# Changes to a nanobody against an MmcQ/YjbR family DNA-binding protein

The surface this nanobody covers is a mostly helical patch on an MmcQ/YjbR family DNA-binding protein from the Terrabacteria group. A helix near the target's N terminus presents several leucines, while two later helices and nearby loops add a mix of nonpolar and polar side chains.

Target sequence: MTFAQLRLLCLSLPEVEERETWGEATFRVREKIFLMGSPEGERVSVKASLDDQAGLIEMDPSTFAISAYTGRYGWVTVTLETVAPDLMHRLVTAAWKRTATKRAVAQYEAAATSSTPGAAPPSAGTSARSRAGAPRLRTPRSSR

Starting nanobody: EVQLVESGGGLVQAGGSLRLSCVASGITLRNSILAWYRQPPGNERDWVATIDDEVTLYADSVKGRFTVSRDNAKNTLYLQMNSLEPEDTATYYCWDYKRIIWGQGTLVTVSS

This is the structural model for those sequences.
């Protein structure tokens, strides 16, 4: 995927703003950075968990790496050319959820079900926590 | 009042094609960031594609088979689905992230 496509994913999330900081693009919710990287670079760093970081690197070490300065806090560096777009969508959404308030996340998830104008049961939607819900990135972890 | 209304779903055989529509009212799709999602029966809602005025991104599972487009004059977002497979069976939703609005969905059933 390209950086322009990544920018589109980030800016599609509620209250996300792009800001340049020290020559890099940063994506933020209320000044808290959850993703950053050079628009012309091959790689970006995204906020994750230590478990998800370890699992991603085990699954695909050519795409995922520990971030140089923030890696001890679970940040992962992602190679844009090789990352699957649906996986990147999950990572961006999860990073946003870790950075946004619980209220903002709840509004995002509730609105996924509350705007239906008809009686159609969309409706596994209220019980499904798919792409609007929590990501499932920890399954590959085997480090116990 | 802002609404997104999906249509064009139905039953189709594997290898077939469908075109879904999402008609917006109360907003202008120009300069909007919009997405298609799908929810397979009994499963979580999956992201399909996101589009703005210049850039489109697809989930890897649909890349090369699905095309998102829009007609700003008709205020309509489209999803052209080709080479349909049984795993594409889902209710398809359009979504506006900034306004936090889902459509009510249109069911696509792909028979083997």
């Amino acid at each position: 995927m390209t950086f322009a496509q990544l920018r589109l994913l980030c800016l599609s999330l509620p209250e996300v703003e792009e800001r340049e900081t020290w020559g890099e693009a940063t994506f933020r919710v209320r000044e808290k950075i959850f993703l950053m990287g050079s628009p012309e670079g091959e790689r970006v760093s995204v906020k994750a968990s230590l478990d998800d970081q370890a699992g991603l690197i085990e699954m695909d070490p050519s795409t995922f790496a520990i971030s140089a300065y923030t890696g001890r806090y679970g940040w992962v560096t992602v190679t844009l050319e090789t990352v699957a777009p649906d996986l990147m969508h999950r990572l961006v959404t999860a990073a946003w959820k870790r950075t946004a308030t619980k209220r903002a996340v709840a509004q995002y998830e509730a609105a996924a079900t509350s705007s239906t104008p008809g009686a159609a049961p969309p409706s596994a939607g209220t019980s499904a926590r798919s792409r609007a819900g929590a990501p499932r990135l920890r399954t590959p972890r085997s480090s116990r | 009042e802002v609404q997104l209304v999906e249509s064009g779903g139905g039953l189709v055989q594997a290898g077939g094609s469908l075109r879904l529509s999402c008609v917006a009212s109360g907003i202008t799709l120009r300069n909007s960031i919009l997405a298609w999602y799908r929810q397979p029966p009994g499963n979580e809602r999956d992201w399909v594609a996101t589009i703005d005025d210049e850039v489109t991104l697809y989930a890897d599972s649909v890349k090369g088979r699905f095309t998102v487009s829009r007609d700003n004059a008709k205020n309509t977002l489209y999803l052209q689905m080709n080479s349909l497979e049984p795993e594409d069976t889902a209710t398809y939703y359009c979504w506006d992230y900034k306004r936090i609005i889902w459509g009510q969905g249109t069911l696509v059933t792909v028979s083997s």

Residues are numbered sequentially along each chain, not by an antibody scheme. Every structure and outcome here is a computed view of the interface, not a laboratory measurement. Each mutant is built from, and compared with, the best design so far, called the incumbent.

1. The binder's Leu57, in CDR2, rests against target Met1, Gln5, Leu9 and Pro85. What is the impact on binding of phenylalanine in place of Leu57? Result: Predicted binding strength decreases sharply. No reliable pose emerges, perhaps because a rigid ring is too bulky for this site.

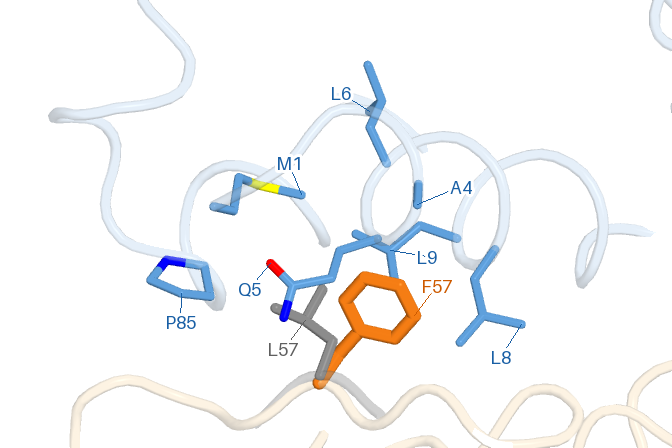
Phenylalanine (orange) in place of Leu57 (gray), overlaid on the earlier pose, with target residues in blue, including Met1, Gln5, Leu9 and Pro85. Each close-up shows one of several predicted models, with close polar atoms joined by dashes; the text counts only contacts that most of the models share.

2. The binder's Lys98, in CDR3, has no lasting contact with the target. Would glutamine in place of Lys98 make the nanobody bind any differently? Result: Yes, it is predicted to bind far more weakly. The mutant cannot be placed with confidence, and the contacts do not explain why.

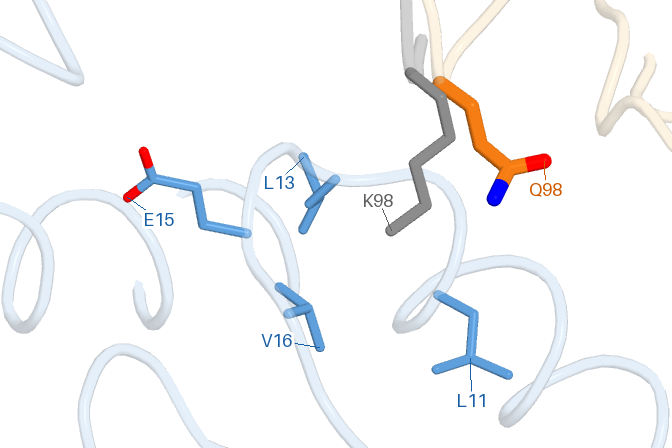
Glutamine in place of Lys98, overlaid on the earlier pose near target Leu11, Leu13, Glu15 and Val16.

3. Is asparagine in place of the binder's Leu57, which touches target Met1, Gln5, Leu9 and Pro85, an upgrade? Result: No, it is a large predicted downgrade. The docking becomes uncertain. Asparagine is near leucine in size, but its polar amide probably suits these mostly nonpolar neighbours poorly.

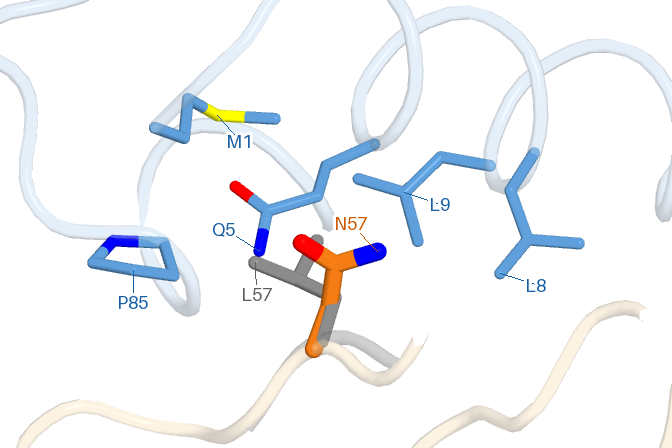
Asparagine in place of Leu57, overlaid on the earlier pose beside target Met1, Gln5, Leu9 and Pro85.

4. How does tyrosine in place of the binder's Leu57, facing the same four target residues, affect binding? Result: Computed binding strength falls steeply. No dependable pose is found. As with phenylalanine, the ring is likely a poor fit.

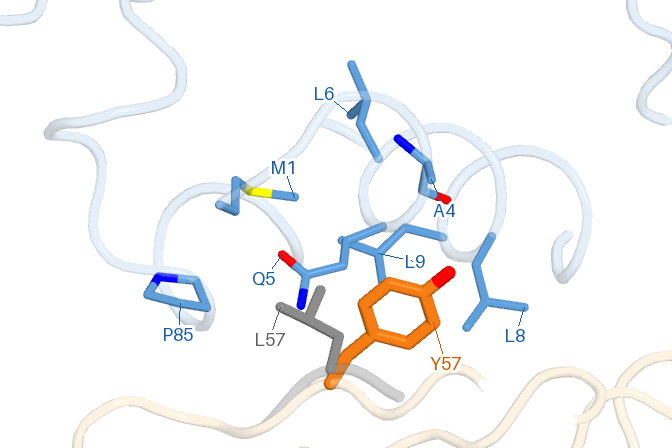
Tyrosine in place of Leu57, overlaid on the earlier pose beside target Met1, Gln5, Leu9 and Pro85.

5. Would alanine in place of the binder's Leu57, again at the site between target Leu9 and Pro85, alter binding? Result: Yes, binding is expected to be much weaker. The pose is unresolved, and a lone methyl group presumably cannot fill the space that leucine does.

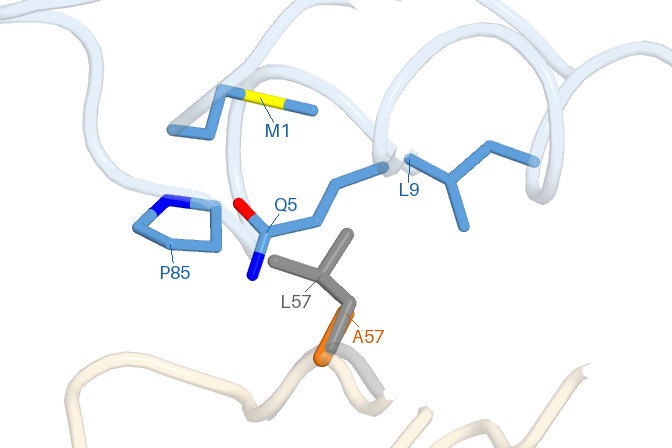
Alanine in place of Leu57, overlaid on the earlier pose beside target Met1, Gln5, Leu9 and Pro85.

6. Is isoleucine in place of the binder's Leu57, which touches target Met1, Gln5, Leu9 and Pro85, an upgrade? Result: Yes, it is a large predicted upgrade, and this mutant becomes the incumbent. Ile57 meets the same four residues in a shifted pose. Isoleucine keeps leucine's size and nonpolar character but branches nearer the backbone, which may give a snugger fit.

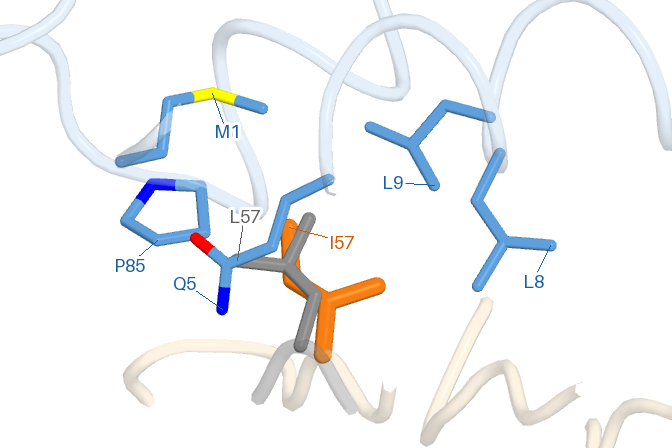
Isoleucine in place of Leu57, beside target Met1, Gln5, Leu9 and Pro85.

7. The binder's Thr56, in CDR2, hydrogen-bonds through its backbone to target Gln5. What does proline in place of Thr56 do to binding? Result: Predicted binding strength drops greatly. No trustworthy pose remains. Proline removes both the backbone NH and the side-chain hydroxyl and restricts the chain's shape, any of which could disturb this stretch.

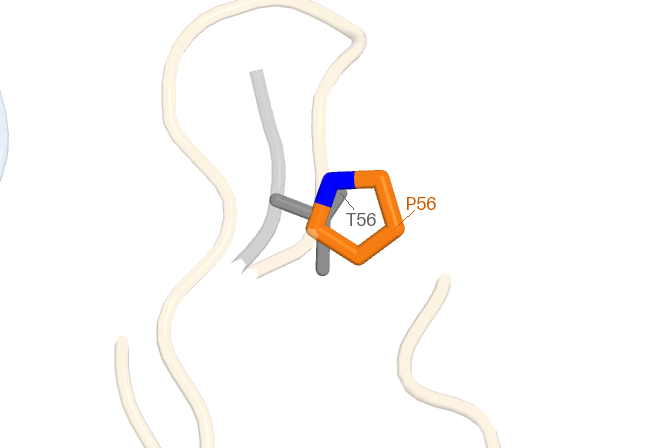
Proline in place of Thr56, overlaid on the earlier pose, with no target residue close enough to draw.

8. The binder's Tyr58, in CDR2, only grazes target Pro85. Would tryptophan in place of Tyr58 make the nanobody bind any differently? Result: No, predicted binding is essentially the same, and the incumbent stays. Trp58 also just brushes Pro85, so the larger ring probably adds little. Elsewhere, binder Tyr37 and Trp47 lose their packing against target His89 and Leu9, respectively.

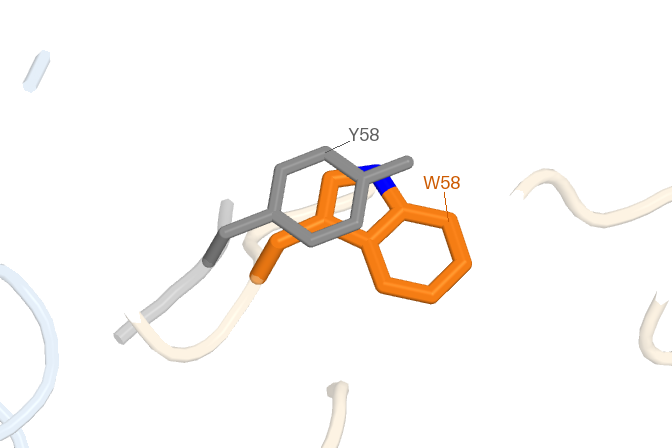
Tryptophan in place of Tyr58, with no target residue close enough to draw.

9. In the incumbent, Ile100 of CDR3 lies against target Pro14 and Gln107. Is methionine in place of Ile100 an upgrade? Result: Yes, it is a predicted upgrade, and the change is carried forward. The pose shifts, and Met100 meets target Tyr108 and Ala111 instead. Binder Glu44 gains contact with target Arg136, while binder Ile33, Tyr37 and Trp47 lose packing against target Leu11, His89 and Leu9, respectively. A flexible, unbranched side chain may settle more easily against this end of the helix.

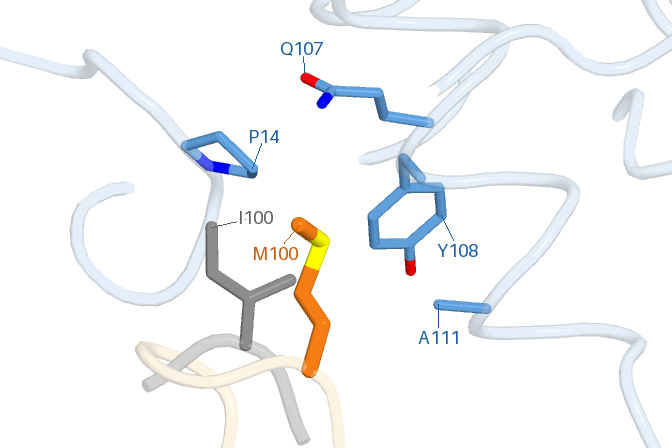
Methionine in place of Ile100, beside target Pro14, Gln107, Tyr108 and Ala111.

10. The binder's Met100 now touches target Tyr108 and Ala111. What is the impact of phenylalanine in place of Met100? Result: Modelled binding strength decreases. In a shifted pose, Phe100 touches both, plus target Pro14 and Gln107. Binder Ile33 and Trp47 regain target Leu11 and Leu9, and binder Lys98 hydrogen-bonds to the backbone of Leu11, but binder Glu44 leaves target Arg136. These added contacts do not explain the decline; possibly the rigid ring is harder to accommodate.

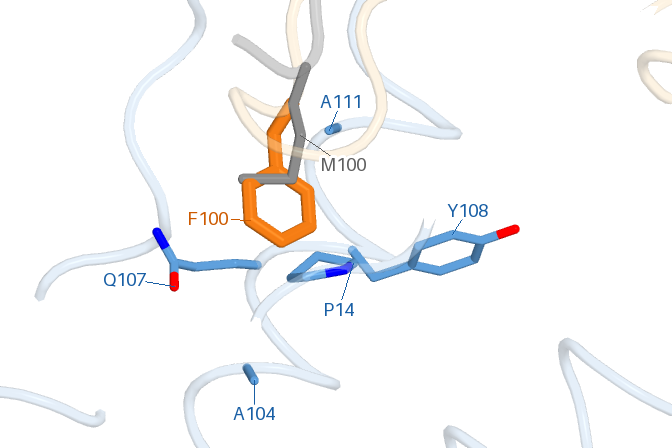
Phenylalanine in place of Met100, beside target Pro14, Gln107, Tyr108 and Ala111.

11. The binder's Ile57 sits among target Met1, Gln5, Leu9 and Pro85. Would phenylalanine in place of Ile57 alter binding? Result: Yes, predicted binding is far weaker. The mutant has no well-defined pose, again suggesting that an aromatic ring does not fit here.

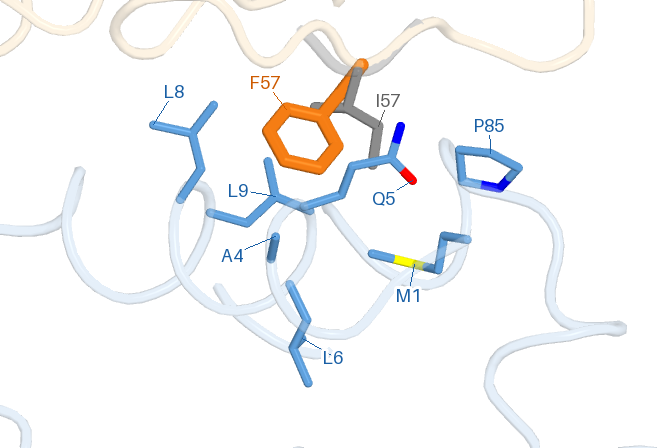
Phenylalanine in place of Ile57, overlaid on the earlier pose beside target Met1, Gln5, Leu9 and Pro85.

12. Is methionine in place of the binder's Ile57, with those same target neighbours, an upgrade? Result: No, it is a large computed downgrade. Met57 still reaches all four, but the pose moves and binder Glu44 loses target Arg136. Nonpolar character alone seems insufficient, and isoleucine's compact shape probably matters.

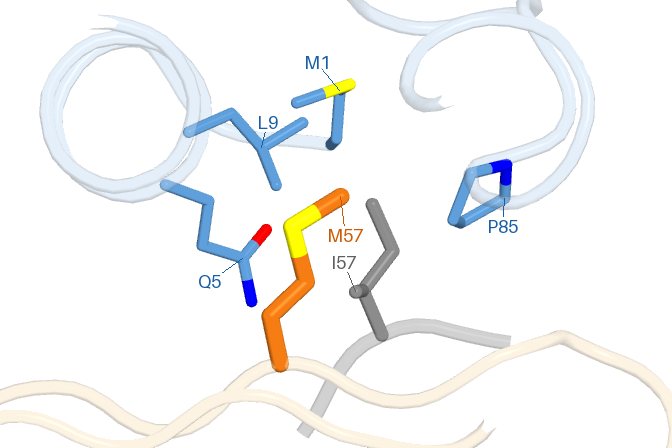
Methionine in place of Ile57, beside target Met1, Gln5, Leu9 and Pro85.

13. The binder's Val55, in CDR2, nestles against Ala4, Gln5 and Leu8 of the target's first helix. How does alanine in place of Val55 affect binding? Result: Predicted binding strength decreases. Ala55 only skims Ala4 and Leu8, so lost nonpolar packing is the likely cause. As the pose shifts, binder Ile33 gains target Leu11, binder Glu44 loses target Arg136, and binder Asp60 nears the like-charged target Asp86.

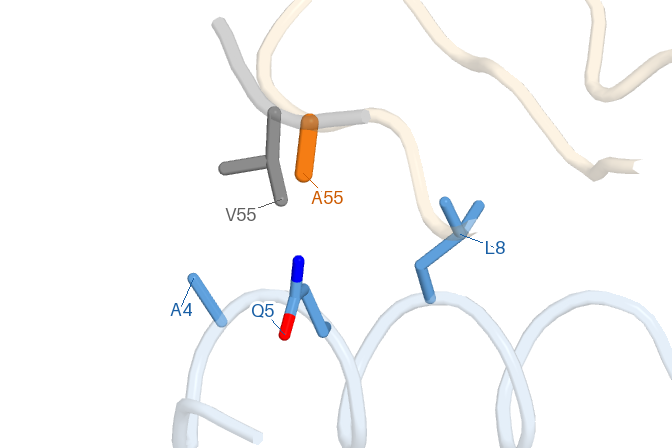
Alanine in place of Val55, beside target Ala4, Gln5 and Leu8.

14. Would valine in place of the binder's Thr56, whose backbone bonds to target Gln5, make the nanobody bind any differently? Result: Yes, it is expected to bind much more weakly. Its placement becomes uncertain. Valine resembles threonine in shape and keeps the same backbone groups, so the contacts do not explain this. The hydroxyl, which proline also lacks, may help hold CDR2 in shape.

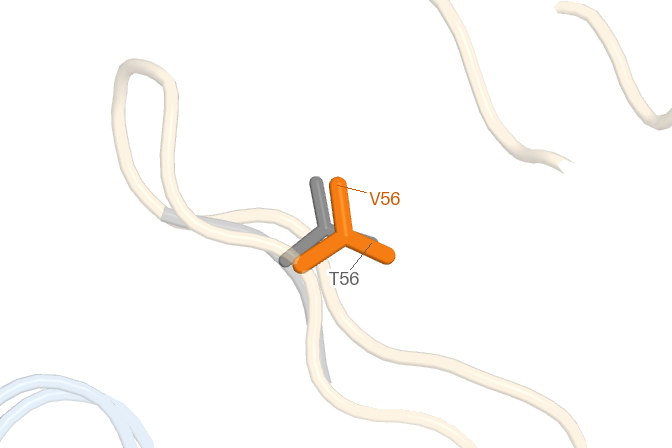
Valine in place of Thr56, overlaid on the earlier pose, with no target residue close enough to draw.

15. The binder's Tyr97, in CDR3, leans on target Ser12. Is threonine in place of Tyr97 an upgrade? Result: Yes, it is a predicted upgrade, and the change is kept. Thr97 still touches Ser12 and adds a hydrogen bond to its backbone. In the shifted pose, binder Ile33 regains target Leu11, and binder Tyr37 packs against target His89 and hydrogen-bonds to target Tyr108. Binder Met100 gives up target Tyr108 and Ala111. The shorter side chain may let the surrounding binder surface seat better.

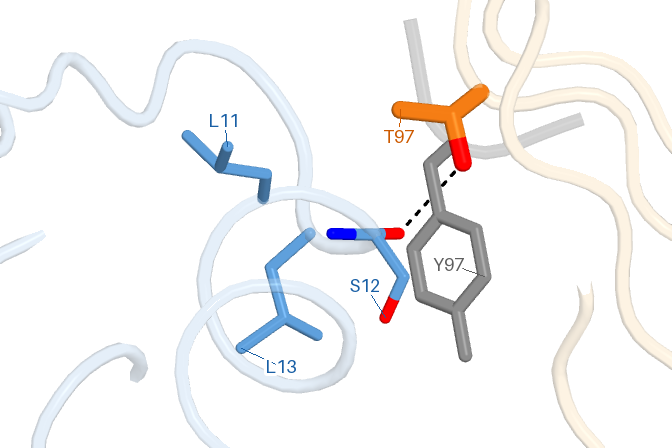
Threonine in place of Tyr97, with the old binder overlaid on the new pose, beside target Leu11, Ser12 and Leu13.

The best design overall carries Ile57, Thr97 and Met100, and is predicted to bind far better than the starting nanobody.

Final sequence: EVQLVESGGGLVQAGGSLRLSCVASGITLRNSILAWYRQPPGNERDWVATIDDEVTIYADSVKGRFTVSRDNAKNTLYLQMNSLEPEDTATYYCWDTKRMIWGQGTLVTVSS

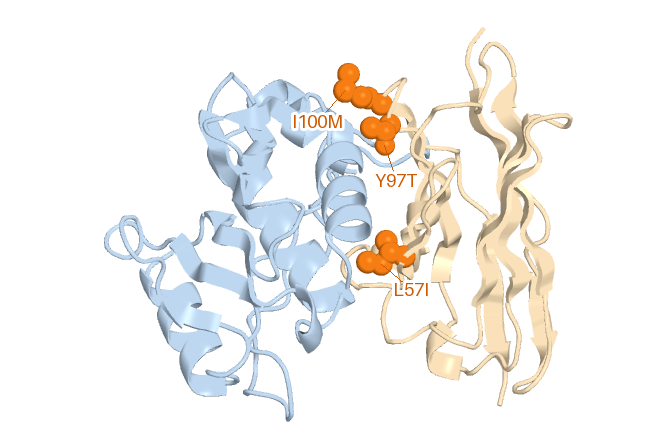
The whole final complex, with the target pale blue, the binder pale orange and the side chains that differ from the start as orange spheres.

On this target, the predictions favor compact nonpolar side chains in CDR2 against the first helix: valine at binder position 55, over target Ala4, Gln5 and Leu8, and above all isoleucine at 57, among target Met1, Gln5, Leu9 and Pro85. In CDR3 they favor a small hydrogen-bonding threonine at 97, against target Ser12, and a flexible methionine at 100, which ends up beside target Pro14 and Gln107.

Aromatic binder residues carry much of the remaining modelled interface, though none of the following is varied. Tyr37 and Trp47 cover the region around target His89, while Tyr37, Trp95 and Trp102 surround target Tyr108.

The predictions disfavor aromatic, polar, very small or long unbranched side chains at binder position 57, alanine at 55 and phenylalanine at 100, and they show no gain from tryptophan at 58. They also favor keeping the binder's Thr56 and Lys98, which appear to matter more than their contacts suggest.